The target is probable cysteine-rich repeat secretory protein 6 (Gnk2-homologous domain) from Arabidopsis thaliana.

Target sequence: DSPATFSYSQNDSLSYPQFYNQTLPGKLDELILKAPSSFSSPVPYFVEDKEHVTQVEGSYDLEAMAQCSPDLDPSSCTVCLGLVVEKFSECCSQSRWARIHFPKCLLRYDISAL

Starting antibody Fv, with VH and VL each numbered sequentially: VH: QVQLQESGPGLVKPSETLSLTCTVSGFSVGHYGLHWVRQAPGKGLEWLGVIRIGRITVYNTPFTSRLTISVDTSKNQFSLKLSSVTAADTAVYYCARLNLLPLDHWGQGTLVTVSS VL: EIVLTQSPDFQSVTPKEKVTITCRASQSGGTLVHWYQQKPDQSPKLLIKHTYTLYSGIPSRFSGSGSGTDFTLTINSLEAEDAATYYCQQIEGFRFTFGQGTKLEIK

This is the structural model for those sequences.
């Protein structure tokens, strides 16, 4: 098994407390709960969402995705994504983008603010 | 500080509609999964449903025909309506917030009694 | 749908004892388990998230373990304020399930 890898933007966080404290966690919850249910889709365990968000802090485009390895059963996918979200909380909750890749599942997001 | 507070009538007549409101501060109702959970006297916790406005609404199976959860973003509130109530719907009703999978903050609960 | 069964339903315990509460899922497919503590006349409070991780402010005498369908909450050296009802909780899809609860009373 390859070790888990993660990368995230540093030193360029936005002053967007509503995004980091509210919008992003809510989106990640939605994707993480959806992904295990998509095991019979053409791309098993893959979910993504692209959303234009307008808030008091400004407007931005949020892209996010979650995926599990197709060889997992739904329970194992659910467990893996739970571990990924714990890592997100440790490293990356204030980043413009993050890529968190565990051996059997991953979570990614990006925002573009202009 | 994150806070949730339930409000509504404490007494509801059988066959009528139970209506509760959860007022939230410290976060916006539009960004989280928002839950209703109830607890009959002396009993355990029973999940009723979740809403994330504009994205998902799911009700626990026994309640699909009777339950409506809605959000008022301008007031930072979300609400529960349960129609056709009976004595079995007597319970303490809690609202709660989903955050990275657990329900991390709960209201203090409000008792609703269904009685003539 | 998943049913979570806790054991025991009730236990009377002496301070400083080690207490173990189990939670068993009727089938696989759910999330890691979260544990909640509910003291008399209070709302539930998050105690352990993702089976293993103490929530902020929770004393280190609490710990969680488990995998698959079997999960455990352990209280090392029980204290009087730990008298409460404890619930495990899991999610499958968007459906939330609680165990029936385990009530601890202190002698």
């Amino acid at each position: 098994d390859s070790p888990a890898t993660f990368s995230y933007s540093q030193n360029d966080s936005l002053s967007y407390p509503q995004f980091y404290n509210q919008t992003l966690p809510g989106k990640l919850d939605e994707l993480i709960l959806k992904a295990p249910s998509s095991f019979s889709s053409p791309v098993p365990y893959f979910v993504e969402d692209k959303e234009h968000v307008t808030q008091v802090e400004g407007s931005y485009d949020l892209e996010a995705m979650a995926q599990c390895s197709p060889d997992l059963d739904p329970s194992s996918c659910t467990v893996c994504l739970g571990l990924v979200v714990e890592k997100f909380s440790e490293c990356c909750s204030q980043s413009r983008w993050a890529r968190i890749h565990f051996p059997k599942c991953l979570l990614r997001y990006d925002i573009s603010a202009l | 500080q994150v806070q949730l507070q339930e409000s509504g009538p404490g007494l509801v007549k059988p066959s009528e509609t139970l209506s509760l409101t959860c007022t939230v501060s410290g976060f916006s109702v539009g960004h989280y999964g928002l839950h209703w959970v109830r607890q009959a006297p002396g009993k355990g916790l029973e999940w009723l449903g979740v809403i994330r406005i504009g994205r998902i609404t799911v009700y626990n199976t026994p309640f699909t025909s009777r339950l409506t959860i809605s959000v008022d973003t301008s007031k930072n509130q979300f609400s529960l309506k349960l129609s056709s109530v009976t004595a079995a719907d007597t319970a303490v009703y809690y609202c709660a917030r989903l955050n990275l999978l657990p329900l991390d903050h709960w209201g203090q609960g409000t008792l609703v009694t269904v009685s003539s | 749908e998943i049913v979570l069964t806790q054991s025991p339903d009730f236990q009377s315990v002496t301070p400083k004892e080690k207490v173990t509460i189990t939670c068993r899922a009727s089938q696989s497919g759910g999330t890691l388990v979260h544990w909640y503590q509910q003291k008399p006349d209070q709302s539930p409070k998050l105690l352990i998230k993702h089976t293993y991780t103490l929530y902020s402010g929770i004393p280190s005498r609490f710990s969680g373990s488990g995998s698959g369908t079997d999960f455990t909450l352990t209280i090392n050296s029980l204290e009087a304020e730990d008298a409460a009802t404890y619930y495990c909780q899991q999610i499958e899809g968007f459906r939330f399930t609680f165990g029936q609860g385990t009530k601890l009373e202190i002698k």

All the structures and binding effects described here are computer predictions, not laboratory measurements.

What happens if we swap VL Phe94 to Ala in CDR-L3? Computed binding goes down. The swap trims an aromatic ring to a methyl group, but neither version settles reliably on the target, so no particular contact can be blamed. The starting design remains the parent, the best design so far and the base for the next step.

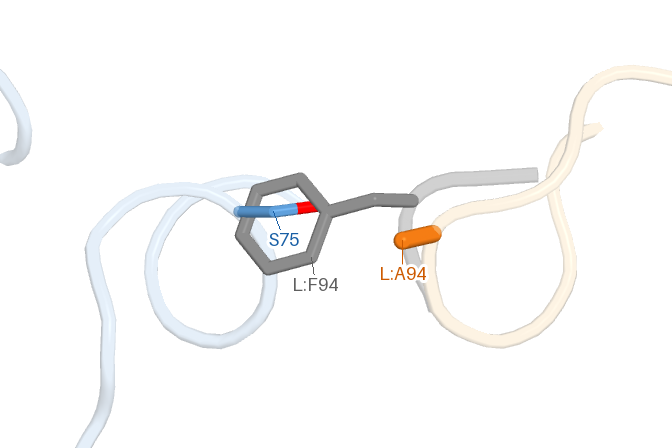
VL Phe94 to Ala near target Ser75, with the parent overlaid on the variant's pose, the old side chain gray, the new one orange and target residues blue. The close-ups each come from a single predicted structure, whose polar contacts are dashed; only those that persist from model to model count as bonds in the text.

How about VH Arg52 to Gly in CDR-H2? The prediction is about level. With the long, positive side chain gone, Gly52 just grazes target Glu30. That brings no clear advantage, and the arginine stays.

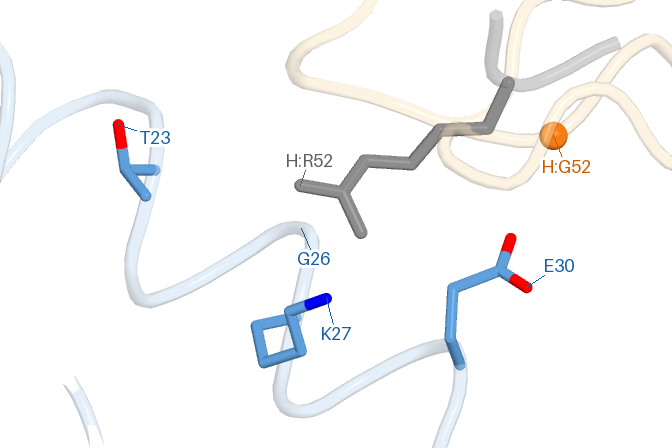
VH Arg52 to Gly, with target Thr23, Gly26, Lys27 and Glu30.

Does VH Leu98 to Val in CDR-H3 help? It comes out behind in the prediction. Valine is shorter and branches closer to the backbone, but with the antibody's placement still uncertain, contacts cannot explain the drop. The parent keeps Leu98.

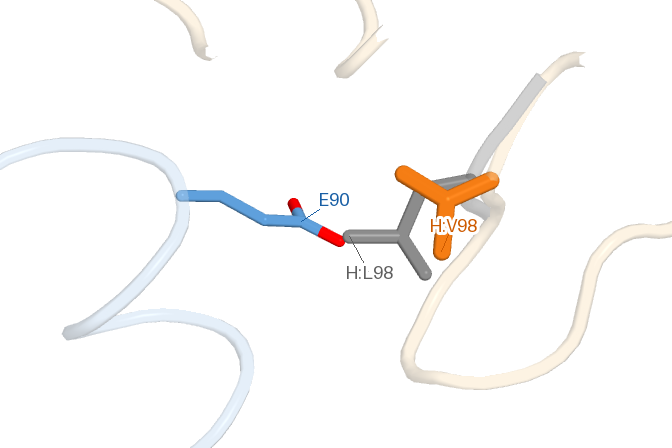
VH Leu98 to Val near target Glu90, with the parent overlaid on the variant's pose.

What does VH Leu101 to Ile do in the same loop? It sends computed binding down and is discarded. The two side chains match in size and differ in branching, so shape may matter here, though there is no dependable complex to check that against.

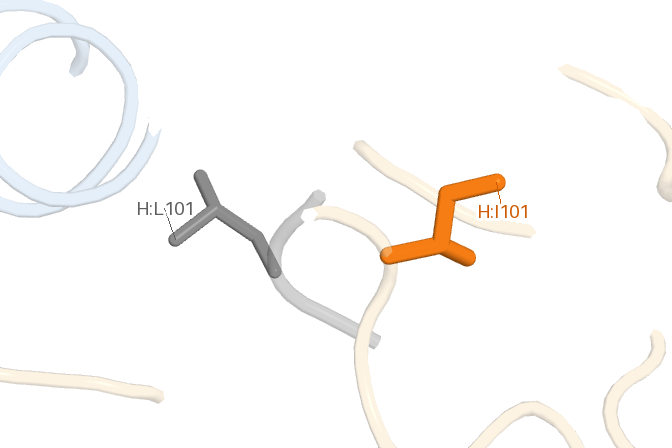
VH Leu101 to Ile in overlay, with no target residue close enough to draw.

Can a framework swap, VL Lys49 to Leu, make a difference? This variant falls behind the parent in the prediction. Trading a positive charge for a hydrophobic group leaves the docking unresolved and the cause unclear. Lys49 is retained.

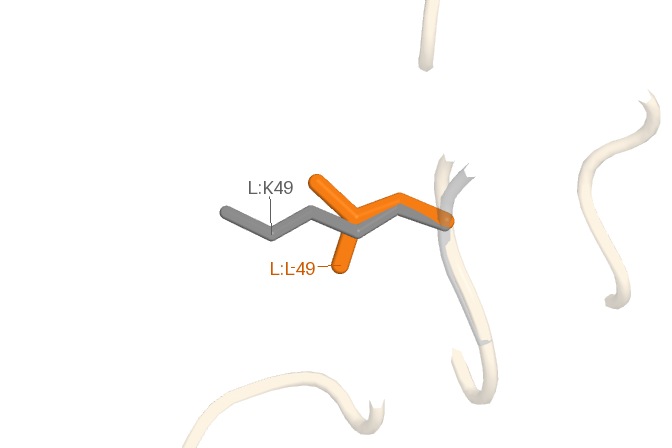
VL Lys49 to Leu in overlay, with no target residue in drawing range.

What if CDR-H3 gets a larger residue, with VH Leu101 to Trp? Computed binding drops, so leucine stays. Tryptophan offers a broad hydrophobic face, yet no trustworthy interface appears. Since isoleucine also trailed, being hydrophobic is probably not enough at this position.

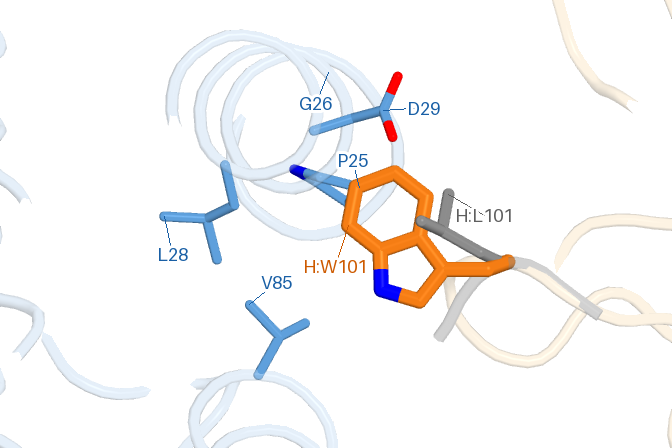
VH Leu101 to Trp in overlay, with target Pro25, Gly26, Leu28, Asp29 and Val85.

How does VL Gly93 to Leu fare in CDR-L3? The prediction puts it behind, and it is set aside. Replacing glycine adds bulk and restricts the backbone. Either might hurt, but that is a guess while the complex remains ill defined.

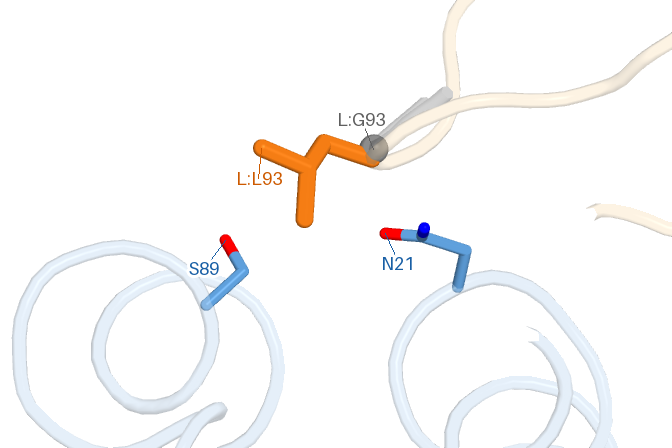
VL Gly93 to Leu in overlay, with target Asn21 and Ser89.

And VL Ile91 to Tyr, two residues away? Computed binding goes down. An aromatic ring with a hydroxyl does not give the antibody a definite seat on the target, so there are no contacts to interpret. The starting design is still the parent.

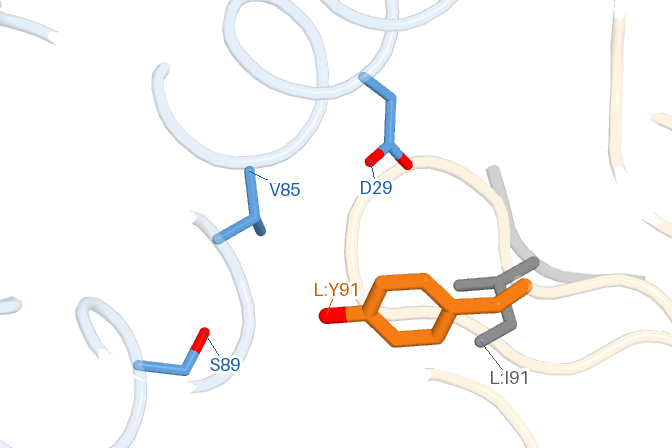
VL Ile91 to Tyr in overlay, with target Asp29, Val85 and Ser89.

What comes of VH Ile53 to Leu in CDR-H2? It comes out far ahead in the prediction and becomes the parent. The previously unsettled antibody now takes a well-defined position, with Leu53 resting against target Glu30. Moving the branch point away from the backbone may let the loop fit this helix more easily, although that contact alone hardly explains so large a gain.

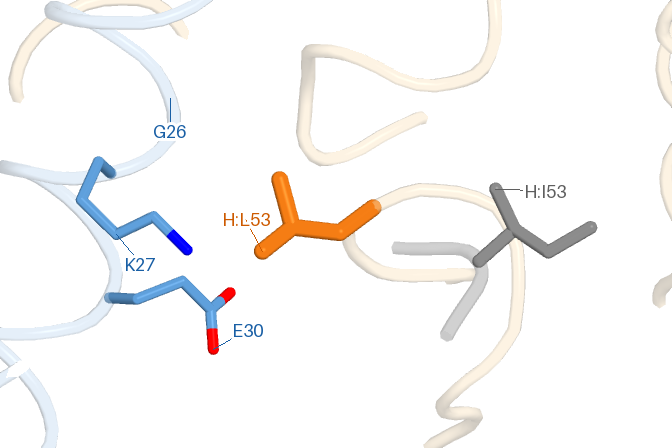
VH Ile53 to Leu, with target Gly26, Lys27 and Glu30.

Is anything changed by VH Tyr32 to Arg in CDR-H1? Computed binding goes up. The tyrosine hydrogen-bonds to the backbone of target Asn21 and leans on Gln22. Arginine keeps the Asn21 bond and also bonds to both the backbone and side chain of Gln22, which gains a further bond from the backbone of VH Gly26. A flexible side chain with several hydrogen-bond donors seems well suited to this polar stretch of helix. Arg32 carries forward.

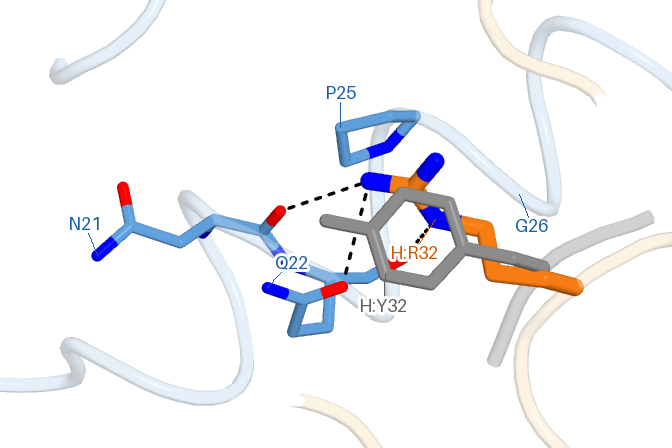
VH Tyr32 to Arg, with target Asn21, Gln22, Pro25 and Gly26.

What about combining VH Leu101 to Phe with VL His50 to Lys and VL Thr53 to Ala, both in CDR-L2? Computed binding falls sharply, and the parent stands. In the parent, VH Leu101 sits against target Ile32 and Leu33 while its backbone bonds to Asp29. VL His50 brushes target Gly82, Val85 and Glu86, and VL Thr53 touches and hydrogen-bonds to Glu86. The variant no longer docks reliably. Alanine lacks threonine's hydroxyl, and phenylalanine may crowd its neighbors, but this step cannot single out a culprit.

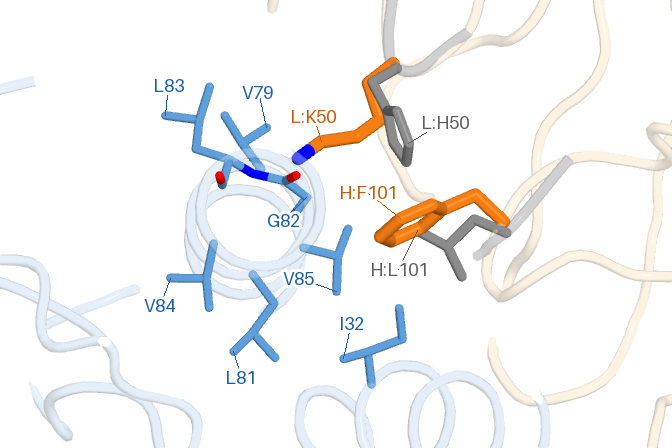
VH Leu101 to Phe and VL His50 to Lys, overlaid on the parent's pose, with target residues including Ile32, Val79, Gly82 and Val85.

Does VH His31 to Asn in CDR-H1 shift things? Computed binding holds roughly steady. Histidine hydrogen-bonds to target Gln18 and Thr23 and lies against both, as well as Gln22. The smaller asparagine keeps only the Thr23 bond, while VH Arg32 settles onto Gln22, perhaps making up the difference. With no clear gain, His31 stays.

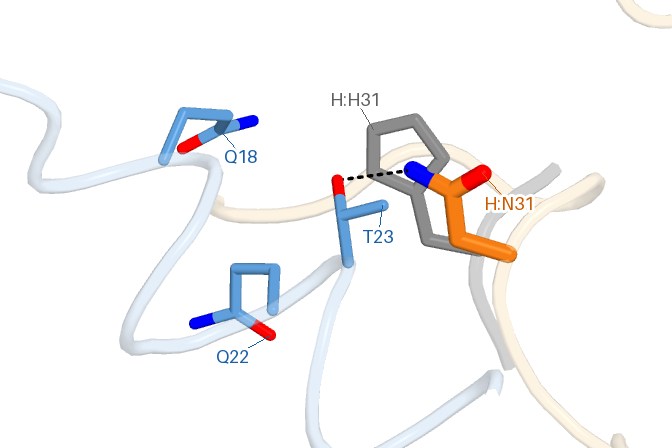
VH His31 to Asn, with target Gln18, Gln22 and Thr23.

Where does VL Thr31 to Val in CDR-L1 land? Ahead in the prediction, making it the new parent. Threonine rests on target Thr78, whereas valine only skims Val79, so the benefit probably lies elsewhere. VL Gln27 and VL Glu92 gain hydrogen bonds to target Ser75, and VL Phe94 meets target Glu30, though the bond from VH Gly26 to target Gln22 is lost. Exchanging a hydroxyl for a methyl may let VL sit differently.

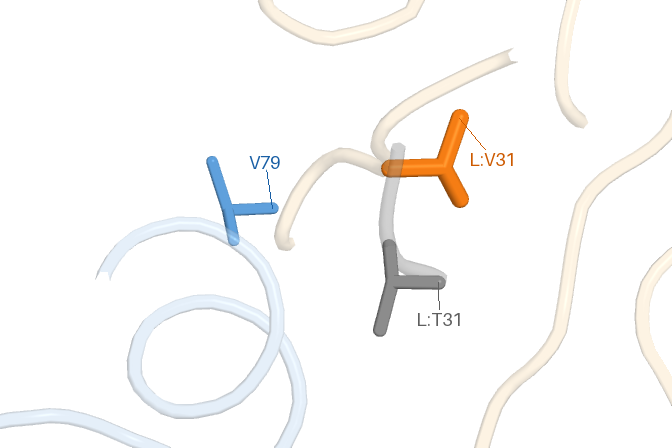
VL Thr31 to Val near target Val79, with the parent overlaid on the variant's pose.

How do VH Gly33 to Leu, VL Gly29 to Glu and VL Gly30 to Pro work together? Computed binding rises, and all three are kept. In CDR-H1, Leu33 reaches target Asp29 and Glu30, where glycine makes no steady contact. In CDR-L1, glancing touches give way to Glu29 lying against target Asp73, despite their like charges, and a backbone hydrogen bond from Pro30 to target Ser75.

Nearby, VH His31 picks up packing on target Gln55 and VH Arg32 on Pro25. VH Arg52 moves close to the similarly charged target Lys27. It and VH Leu53 lose their packing on target Glu30, as VH Leu101 does on target Leu33. Replacing glycines plausibly fills space and stiffens the loops, but no one swap can claim the credit.

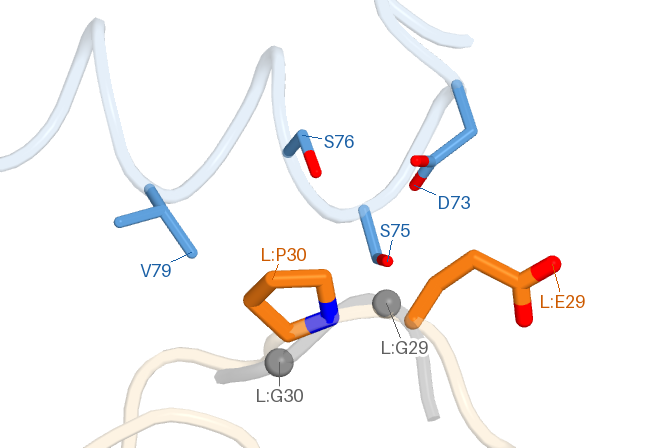
VL Gly30 to Pro and VL Gly29 to Glu, with target Asp73, Ser75, Ser76 and Val79.

What follows from VH Arg32 to Tyr, VH Arg52 to Phe and VL Pro30 to Leu? The trio comes out far behind in the prediction and is dropped. Tyr32 gives up the hydrogen bonds to target Gln22 and the contact with Pro25. Phe52 lies against target Gly26 and Glu30, avoiding repulsion from Lys27 but forfeiting arginine's salt bridges to Glu30 and Glu51. Leu30 merely brushes target Ser75 and Val79, without proline's backbone bond. VH His31 also loses its bond to target Thr23 and its packing on Gln55, and VH Arg55 its packing on target Glu51. The lost polar contacts are a likely cause, though each swap's share is unknown.

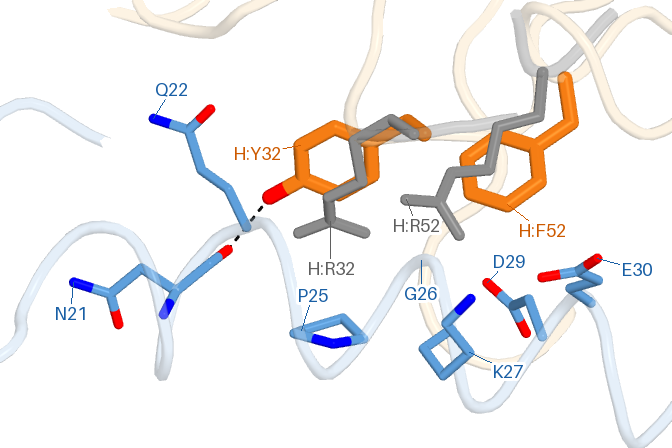
VH Arg32 to Tyr and VH Arg52 to Phe, with target residues including Asn21, Gln22, Pro25, Lys27 and Glu30.

Does VH Leu100 to Ile suit CDR-H3? Computed binding goes down, so the parent is unchanged. Leucine nestles among target Pro25, Leu28, Val85 and Phe88. Isoleucine keeps most of this, along with the backbone bond to Asp29, but misses Phe88, suggesting that its shape fills the hydrophobic patch less well. Elsewhere, VH Leu98 loses target Leu33, VH Leu101 gains target Thr78, and VL His50 trades packing on target Gly82 for a bond to Glu86. VL Glu29 also brings its negative charge close to target Asp73.

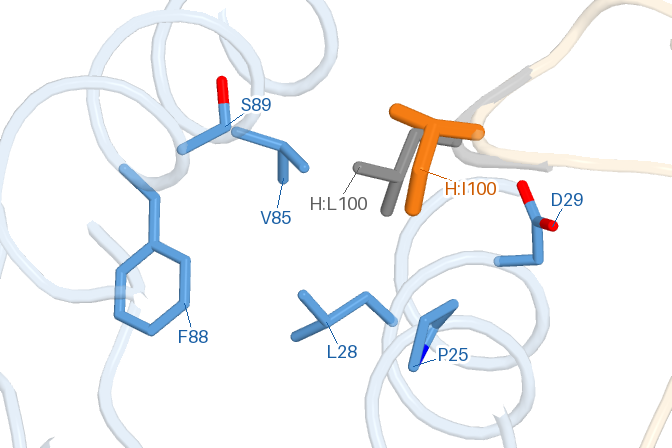
VH Leu100 to Ile, with target Pro25, Leu28, Asp29, Val85, Phe88 and Ser89.

The best design overall combines VH Tyr32 to Arg, Gly33 to Leu and Ile53 to Leu with VL Gly29 to Glu, Gly30 to Pro and Thr31 to Val. It comes out far ahead of the start in the prediction, with a confidently modelled interface.

Its sequence: VH: QVQLQESGPGLVKPSETLSLTCTVSGFSVGHRLLHWVRQAPGKGLEWLGVIRLGRITVYNTPFTSRLTISVDTSKNQFSLKLSSVTAADTAVYYCARLNLLPLDHWGQGTLVTVSS VL: EIVLTQSPDFQSVTPKEKVTITCRASQSEPVLVHWYQQKPDQSPKLLIKHTYTLYSGIPSRFSGSGSGTDFTLTINSLEAEDAATYYCQQIEGFRFTFGQGTKLEIK

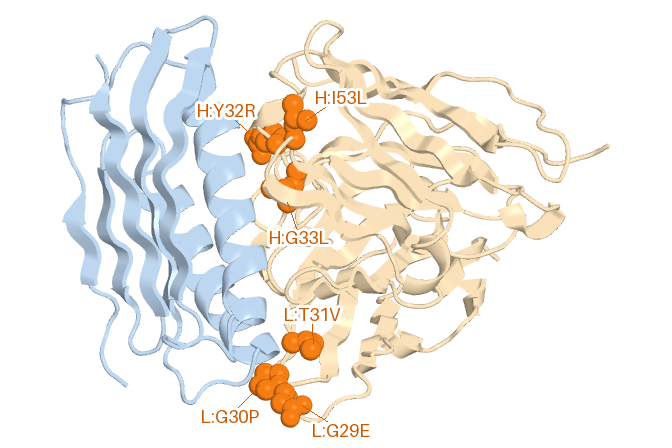
The whole final complex, with the target pale blue, the binder pale orange and side chains that differ from the start as orange spheres.

So what does this target want from a binder? The predictions favor a hydrophobic center made of VH Leu98, Leu100 and Leu101. Leu100 reaches target Phe88, its neighbors cover Ile32 and Leu33, and the loop's backbone bonds to Asp29. Around that center they favor polar partners: VH Arg32 donating hydrogen bonds to target Asn21 and Gln22, VH Arg52 and Arg55 pairing with the acidic patch of Glu30, Asp49 and Glu51, VL Thr53 bonding to Glu86, and CDR-L1 bonding to Ser75. They also prefer leucine at VH 53, valine at VL 31 and the three glycine replacements as a set, while VH 31 accepts histidine or asparagine.

The predictions argue against isoleucine at VH 53 or 100 and, less certainly, against reshaping or enlarging VH Leu101. Combinations that strip away hydrogen bonds and salt bridges are also best avoided, since the added ring or hydrocarbon in those tried here does not rescue computed binding.